# Design review: a minibinder against small ribosomal subunit protein bS6c

Target sequence, bS6c: MTKLNSYETLYIVKPELTEDSLAKLIESYQGLLLERGAKNIITQNRGRRTLKYMIKKYKDAHYVQMNYEGNGEVIQLLERAMKINESIVRFLTTAI

Starting binder, 87 residues: QPKRRLRPFEGTAIATRLLPDATPQVAKDLLETVESLELSKMEAKSFKKFFEEYKEELEAEGSDEANEIVEYLEQMIKHLEEVIAAQ

Folding the sequences together gives this model.
């Protein structure tokens, strides 16, 4: 059996997304994780916050944090999906 | 002294402190924190990518404050490259 490790992913999202679109985006990443065997998925919408230095010309962004248990394949797939998504400004994943 | 493991939420706290509130002092404190951590190859790659991308934005900004922060980011990136290479 493959052992699962605990991870945290922060992603920041374009401010133009409506609350409904943001909720759907969050659900899509939760679904991706679940489909790939991730467990104990917890997502926290940290709210809309300013960026002291603009990133991609945005002065603020939605901050979303996701905690989950998974393997290396799950992380690779998640980060690949975030990298190509135009709504994602930046992301960071760490192990616990 | 011995380096310590990354604690829960500490990695994402670095990003949530640096992005909205970046100052040279914050960057200096983060460099010292990063240098004190025992990081896996995966963690070092994640931080390196994050700092490299942020450094590019600050270089485009070009202010004296941003350039001072860039100097700390460069030191963090160099450290992370050494961690990656050692593994």
């Amino acid at each position: 059996m493959t052992k699962l490790n605990s991870y945290e992913t922060l992603y920041i999202v374009k401010p133009e997304l409506t609350e409904d679109s943001l909720a759907k985006l969050i659900e899509s990443y939760q679904g991706l994780l679940l489909e790939r065997g991730a467990k104990n998925i917890i997502t926290q919408n940290r709210g809309r916050r300013t960026l002291k230095y603009m990133i991609k010309k945005y002065k603020d962004a939605h901050y979303v944090q996701m905690n989950y248990e998974g393997n290396g394949e799950v992380i690779q797939l998640l980060e690949r999906a975030m990298k190509i998504n135009e709504s994602i400004v930046r992301f960071l994943t760490t192990a616990i | 002294q011995p380096k310590r493991r990354l604690r829960p939420f500490e990695g994402t706290a670095i990003a949530t402190r640096l992005l909205p509130d970046a100052t040279p002092q914050v960057a200096k404190d983060l460099l010292e924190t990063v240098e004190s951590l025992e990081l896996s190859k995966m963690e070092a790659k994640s931080f390196k990518k994050f700092f490299e991308e942020y450094k590019e934005e600050l270089e485009a900004e070009g202010s004296d404050e941003a350039n001072e922060i860039v100097e700390y980011l460069e030191q963090m990136i160099k450290h992370l490259e050494e961690v990656i290479a050692a593994q």

The site lay mainly across the target's beta strands and the loop running from Leu51 to Lys56. The binder faced it with helices 1, 3 and 4 and nearby loops. Each round placed a mutation on the parent, meaning the best design up to that point. All structures and outcomes here were computed rather than measured, and real binding may differ.

## 1. E57F

The first mutation was E57F, which was predicted to hurt binding severely. In the parent, Glu57 on binder helix 3 lay against target Ile55 and formed a salt bridge with target Arg90. Phenylalanine removed the charge and added a bulky ring. The variant could not be placed reliably on the target, so blaming the lost charge pair remained an inference.

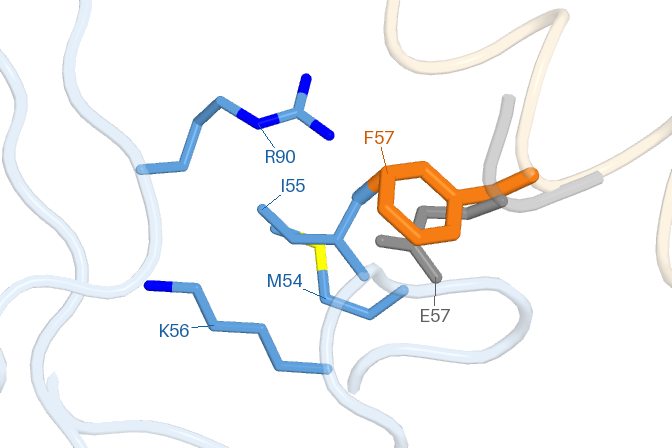
E57F near target Met54, Ile55, Lys56 and Arg90, with the old side chain in gray, the new one in orange and target residues in blue. These views use one predicted model apiece and draw its polar contacts as dashes; the text goes by what most predictions agree on, which may be fewer bonds.

## 2. S46E

Grafting S46E onto the parent left its predicted grip about the same. Ser46, on binder helix 3, hydrogen-bonded to the backbone of target Thr93. Glutamate kept that bond and rested against Thr93, but brought its negative charge near target Glu79. Elsewhere, binder Leu19 gained contact with target Ile55, while binder Thr12 lost its hydrogen bond to target Glu8. These changes may have offset one another, and serine stayed.

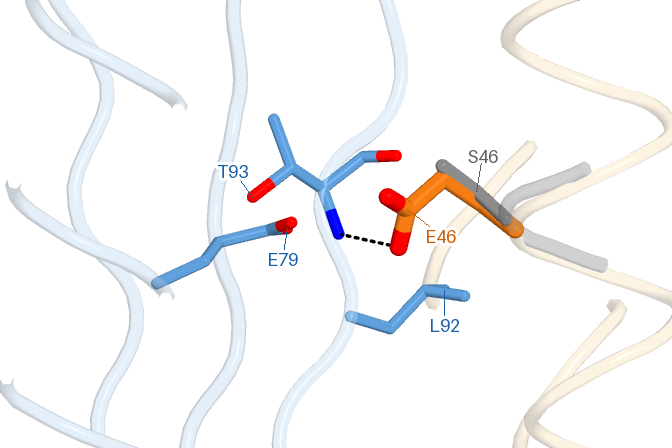
S46E with target Glu79, Leu92 and Thr93.

## 3. E57A

The bottom line on E57A was much poorer predicted binding. Alanine could not reproduce the salt bridge from binder Glu57 to target Arg90 and offered less surface to target Ile55. Again, no dependable bound arrangement emerged. Since both a small and a large nonpolar residue fared badly, the missing carboxylate was a likelier cause than bulk alone.

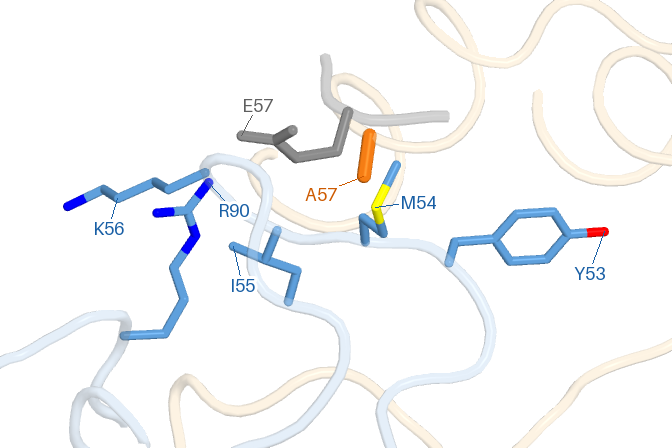
The E57A variant laid onto the parent's pose, with target Tyr53, Met54, Ile55, Lys56 and Arg90.

## 4. P8W

With P8W, the binder was predicted to bind much as before. Pro8, in the loop ahead of binder helix 1, only grazed target Glu8 and Ile96, whereas tryptophan settled against Ile96. Other contacts shifted both ways: binder Phe9 and Thr12 gained packing, while binder Leu6, Thr16 and Phe47 lost some. The larger ring seemed to redistribute contact without net benefit, and it was not kept.

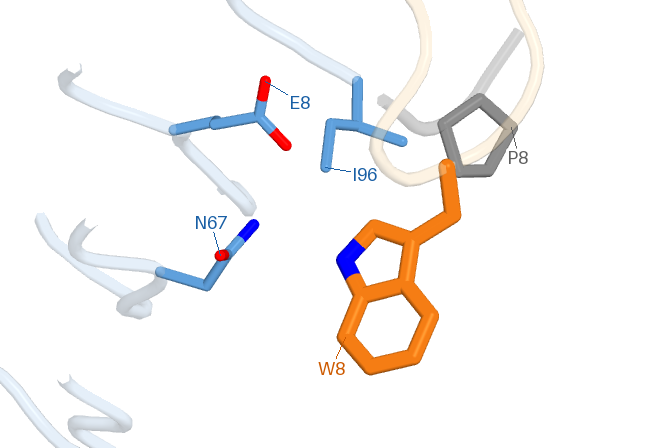
P8W with target Glu8, Asn67 and Ile96.

## 5. E57D

E57D greatly strengthened predicted binding and was carried forward. Aspartate at binder position 57 preserved both the contact with target Ile55 and the salt bridge to target Arg90. The only other change was that binder Thr16 lost contact with target Tyr63, so the contacts alone did not explain the gain. A side chain shorter by one methylene may have positioned the charge better, or given up less flexibility on binding.

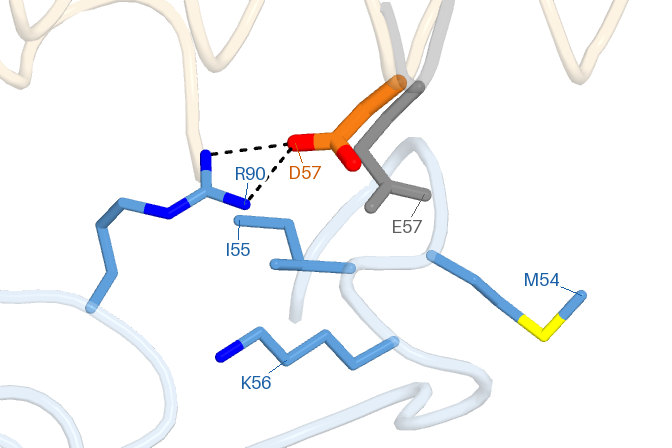
E57D with target Met54, Ile55, Lys56 and Arg90.

## 6. E61P

Next came E61P, which hurt predicted binding and was set aside. Glu61, late in binder helix 3, leaned on target Tyr53, which proline hardly reached. Proline also lacks the backbone amide hydrogen that a helix uses, so it may have disturbed the local fold. The return of contact between binder Thr16 and target Tyr63 did not compensate.

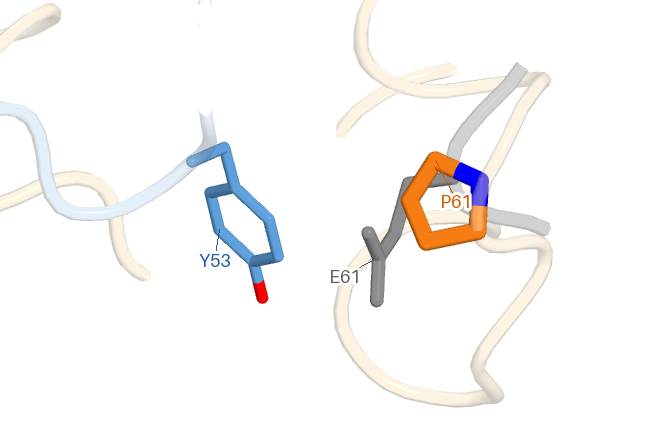
E61P with target Tyr53.

## 7. E53G

Adding E53G to the parent sharply loosened its modelled grip. Glu53, a turn away from Asp57 on binder helix 3, lay along target Arg90 and formed its own salt bridge to it. Glycine left only a backbone hydrogen bond to that arginine. New contacts from binder Phe9, Thr12 and Thr16 did not rescue the variant. Both the lost charge and glycine's low helix propensity were plausible causes.

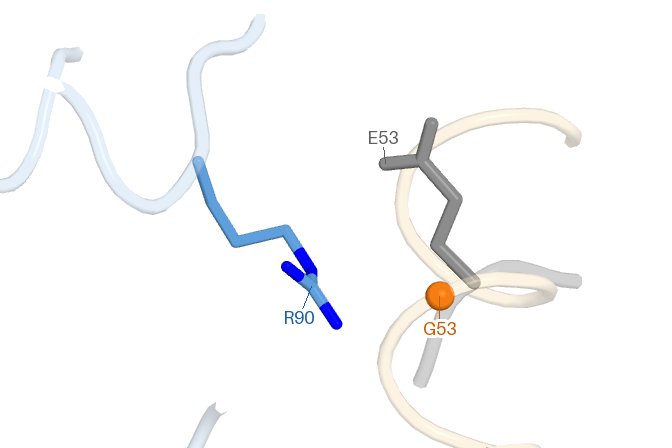
E53G with target Arg90.

## 8. E53Q

The verdict on E53Q was far poorer computed binding. Glutamine at binder position 53 retained glutamate's approximate shape and its packing against target Arg90, but the salt bridge disappeared, with no contact changes elsewhere. Because glutamine suits a helix well, this comparison pointed to charge as the feature that both replacements lacked. Glu53 stayed.

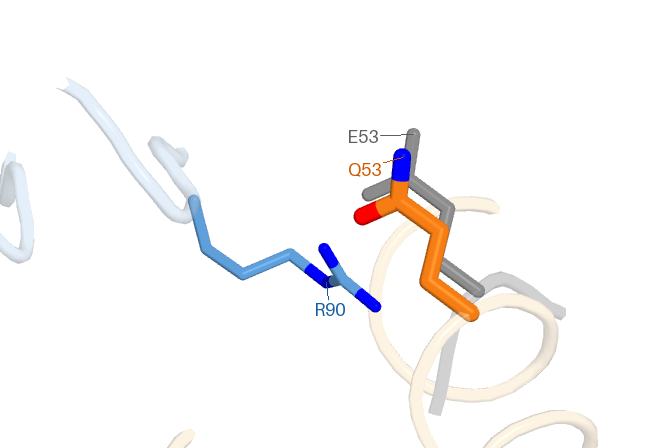
E53Q with target Arg90.

## 9. P20E

P20E made the design bind better in the prediction, and the variant became the parent. Pro20, at the end of binder helix 1, had been only in glancing contact with target Thr50, Lys52 and Tyr63. Glutamate reached target Arg49 and Tyr63, lying against both, with a salt bridge to the arginine and a hydrogen bond to the tyrosine. These partners suit a carboxylate and probably drove the gain, although packing also shifted along helix 1 and binder Glu43 gained a hydrogen bond to the backbone of target Ala95.

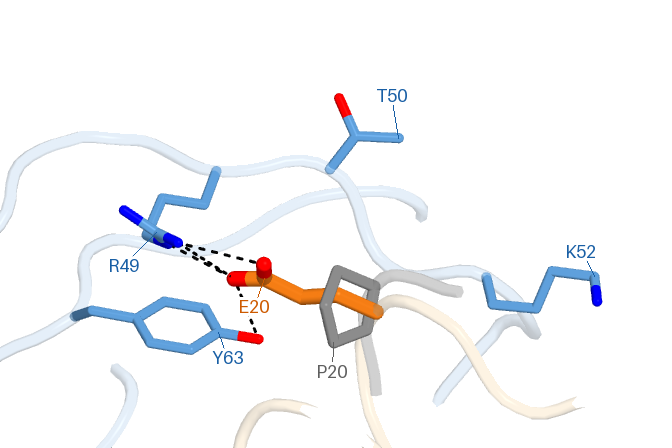
P20E with target Arg49, Thr50, Lys52 and Tyr63.

## 10. F9G

F9G left predicted binding essentially unchanged and was not adopted. Binder loop residue Phe9 had touched target Gln65 and made a hydrogen bond through its backbone to target Glu8. Glycine gave up both and merely brushed Glu8, which suggested that this position contributed little.

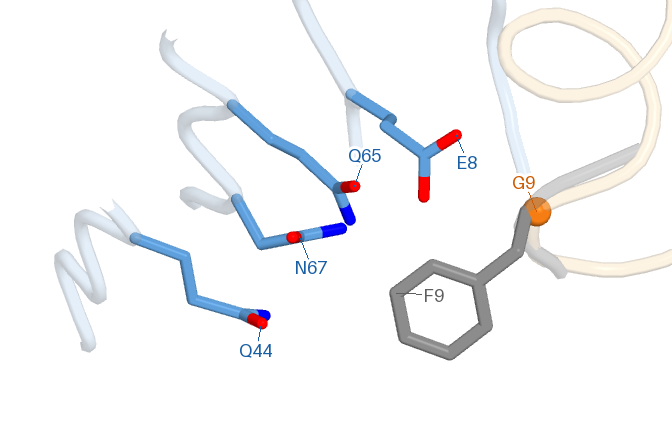
F9G with target Glu8, Gln44, Gln65 and Asn67.

## 11. R7K

As for R7K, it made no clear difference to predicted binding. Arg7, in the same binder loop, skimmed target Ile96, and lysine made no consistent contact with the target. Exchanging one positive side chain for another at the rim apparently mattered little, and the parent stood.

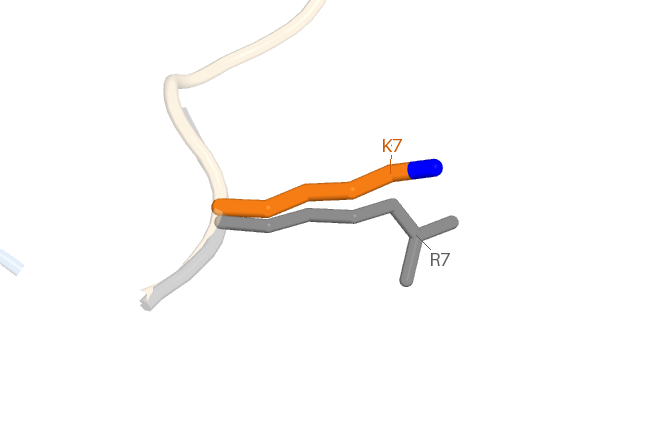
R7K, with no target residue close enough to be drawn.

## 12. A22E

Placing A22E on the parent greatly loosened its predicted hold. Ala22, in the loop after binder helix 1, hydrogen-bonded through its backbone to target Lys52. Glutamate kept that bond but formed no salt bridge with the lysine. Binder Thr12 lost its hydrogen bond to target Glu8, and binder Phe50 gained contact with target Phe91. These shifts did not account for so large a decline, and alanine stayed.

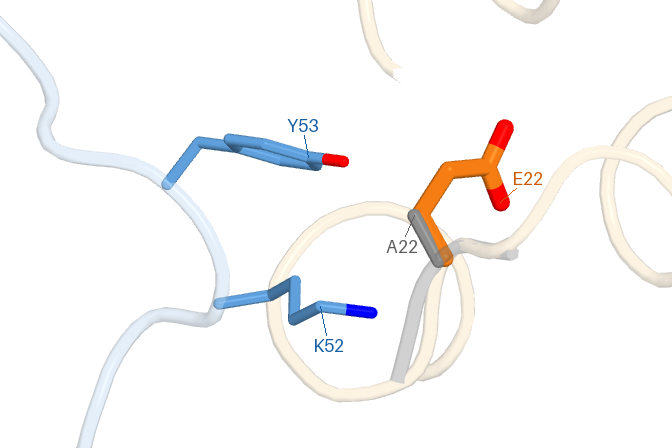
A22E with target Lys52 and Tyr53.

## 13. S63G

The net result of S63G was little change in predicted binding. Ser63, in the loop between binder helices 3 and 4, scarcely met target Tyr53, and glycine had no lasting target contact. There was apparently little interaction to lose, and the parent was retained.

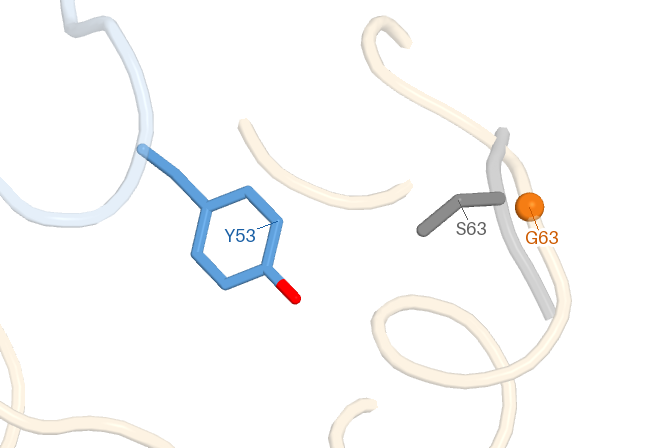
S63G with target Tyr53.

## 14. P8Y

With P8Y, the design was expected to bind about as well as the parent, so proline remained. Tyrosine at binder position 8 turned a faint contact with target Ile96 into fuller packing, while binder Met42 lost contact with target Ala95. As with tryptophan, covering Ile96 with an aromatic ring brought no evident advantage.

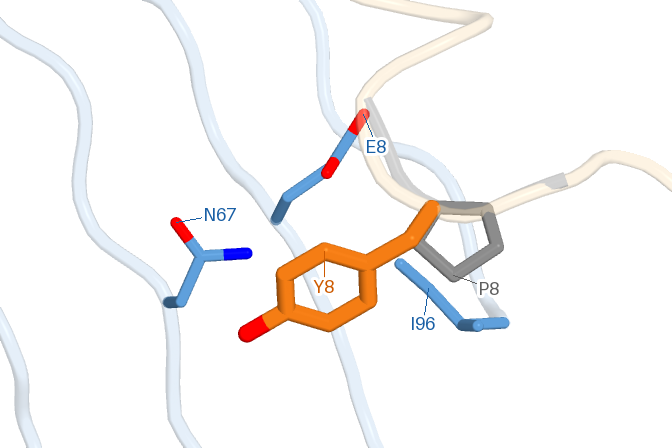
P8Y with target Glu8, Asn67 and Ile96.

## 15. F9R

F9R left modelled binding about where it was and was not carried forward. Arginine at binder position 9 kept the backbone hydrogen bond to target Glu8 but lost phenylalanine's contact with target Gln65. It formed no salt bridge to Glu8 despite their opposite charges. Together with the glycine variant, this suggested a tolerant position.

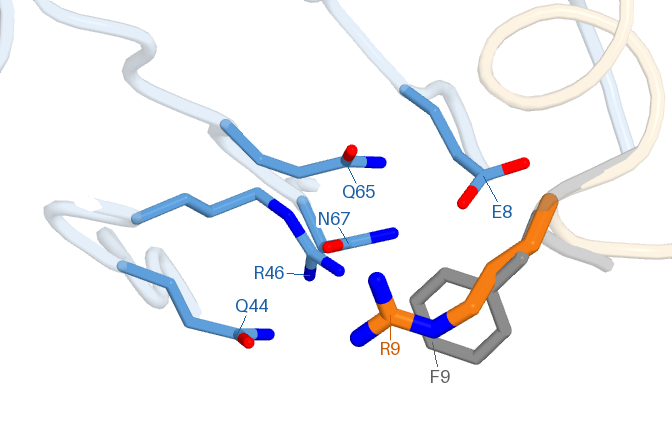
F9R with target Glu8, Gln44, Arg46, Gln65 and Asn67.

## 16. E43N

This round brought E43N, which helped predicted binding and joined the parent. Glu43, early in binder helix 3, rested on target Ala95 and hydrogen-bonded to its backbone. Asparagine kept both interactions and added contact with target Thr94, while neighbouring binder Met42 traded target Ala95 for Thr93. A shorter, neutral amide, able to donate as well as accept hydrogen bonds, may have fitted this strand more closely.

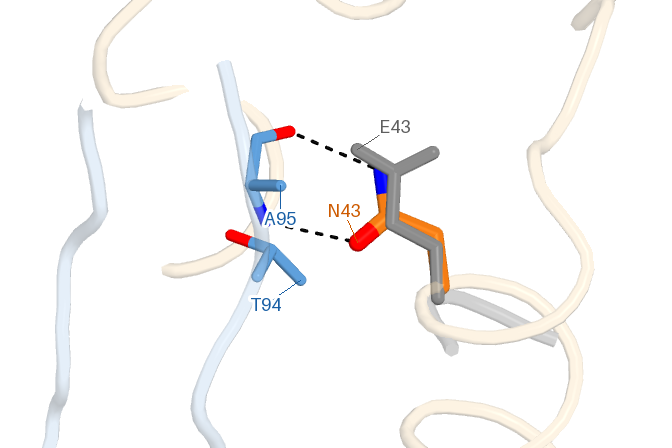
E43N with target Thr94 and Ala95.

## 17. L19W

Grafting L19W onto the parent left its computed grip much the same. Leu19, on binder helix 1, touched target Tyr63 and shared a backbone-to-backbone hydrogen bond with target Lys52. Tryptophan kept both and spread across target Leu10, Ile12, Leu51, Ile55 and Arg90. However, binder Tyr54 lost contact with target Ile55, and binder Thr12 lost its hydrogen bond to target Glu8. The ring may have gained its contacts at the expense of existing ones, and leucine stayed.

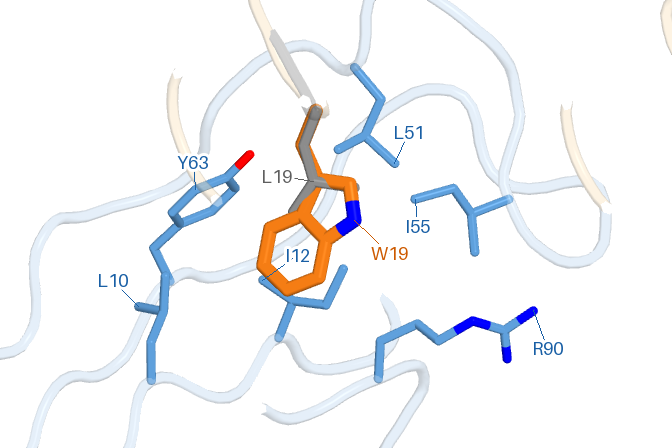
L19W with target Leu10, Ile12, Leu51, Ile55, Tyr63 and Arg90.

## The resulting design

The best design in the series was P20E+E43N+E57D. It was predicted to bind far better than the start, and its interface was modelled with confidence.

Final sequence: QPKRRLRPFEGTAIATRLLEDATPQVAKDLLETVESLELSKMNAKSFKKFFEEYKEDLEAEGSDEANEIVEYLEQMIKHLEEVIAAQ

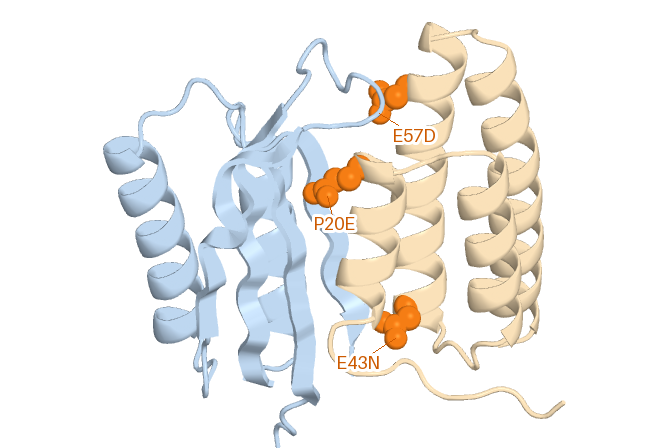
The whole final complex, with the target in pale blue, the binder in pale orange and the side chains of P20E+E43N+E57D as orange spheres.

## What this target wants from a binder

Above all, the predictions favored acidic side chains facing target Arg90 and Arg49. At Arg90 this meant binder Glu53 together with an acid at position 57, where aspartate ranked far above glutamate. At Arg49 it meant binder Glu20, which also bonded to target Tyr63. Beside target Thr94 and Ala95, the preference at binder position 43 was instead for a short, neutral amide.

In the final model, binder Phe47 and Phe50 covered target Leu92, and binder Leu58, Glu61, Glu65, Ala66 and Ile69 surrounded target Tyr53. Of these, only position 61 was varied, so the needs of the others remained untested. The substitutions tried at binder positions 7, 8, 9, 19, 46 and 63 made little difference, even when they added packing.

The predictions argued against removing the charge at binder position 53 or 57, putting proline at 61, or replacing Ala22 with glutamate. They favored an added negative charge only where it reached a positive partner on the target.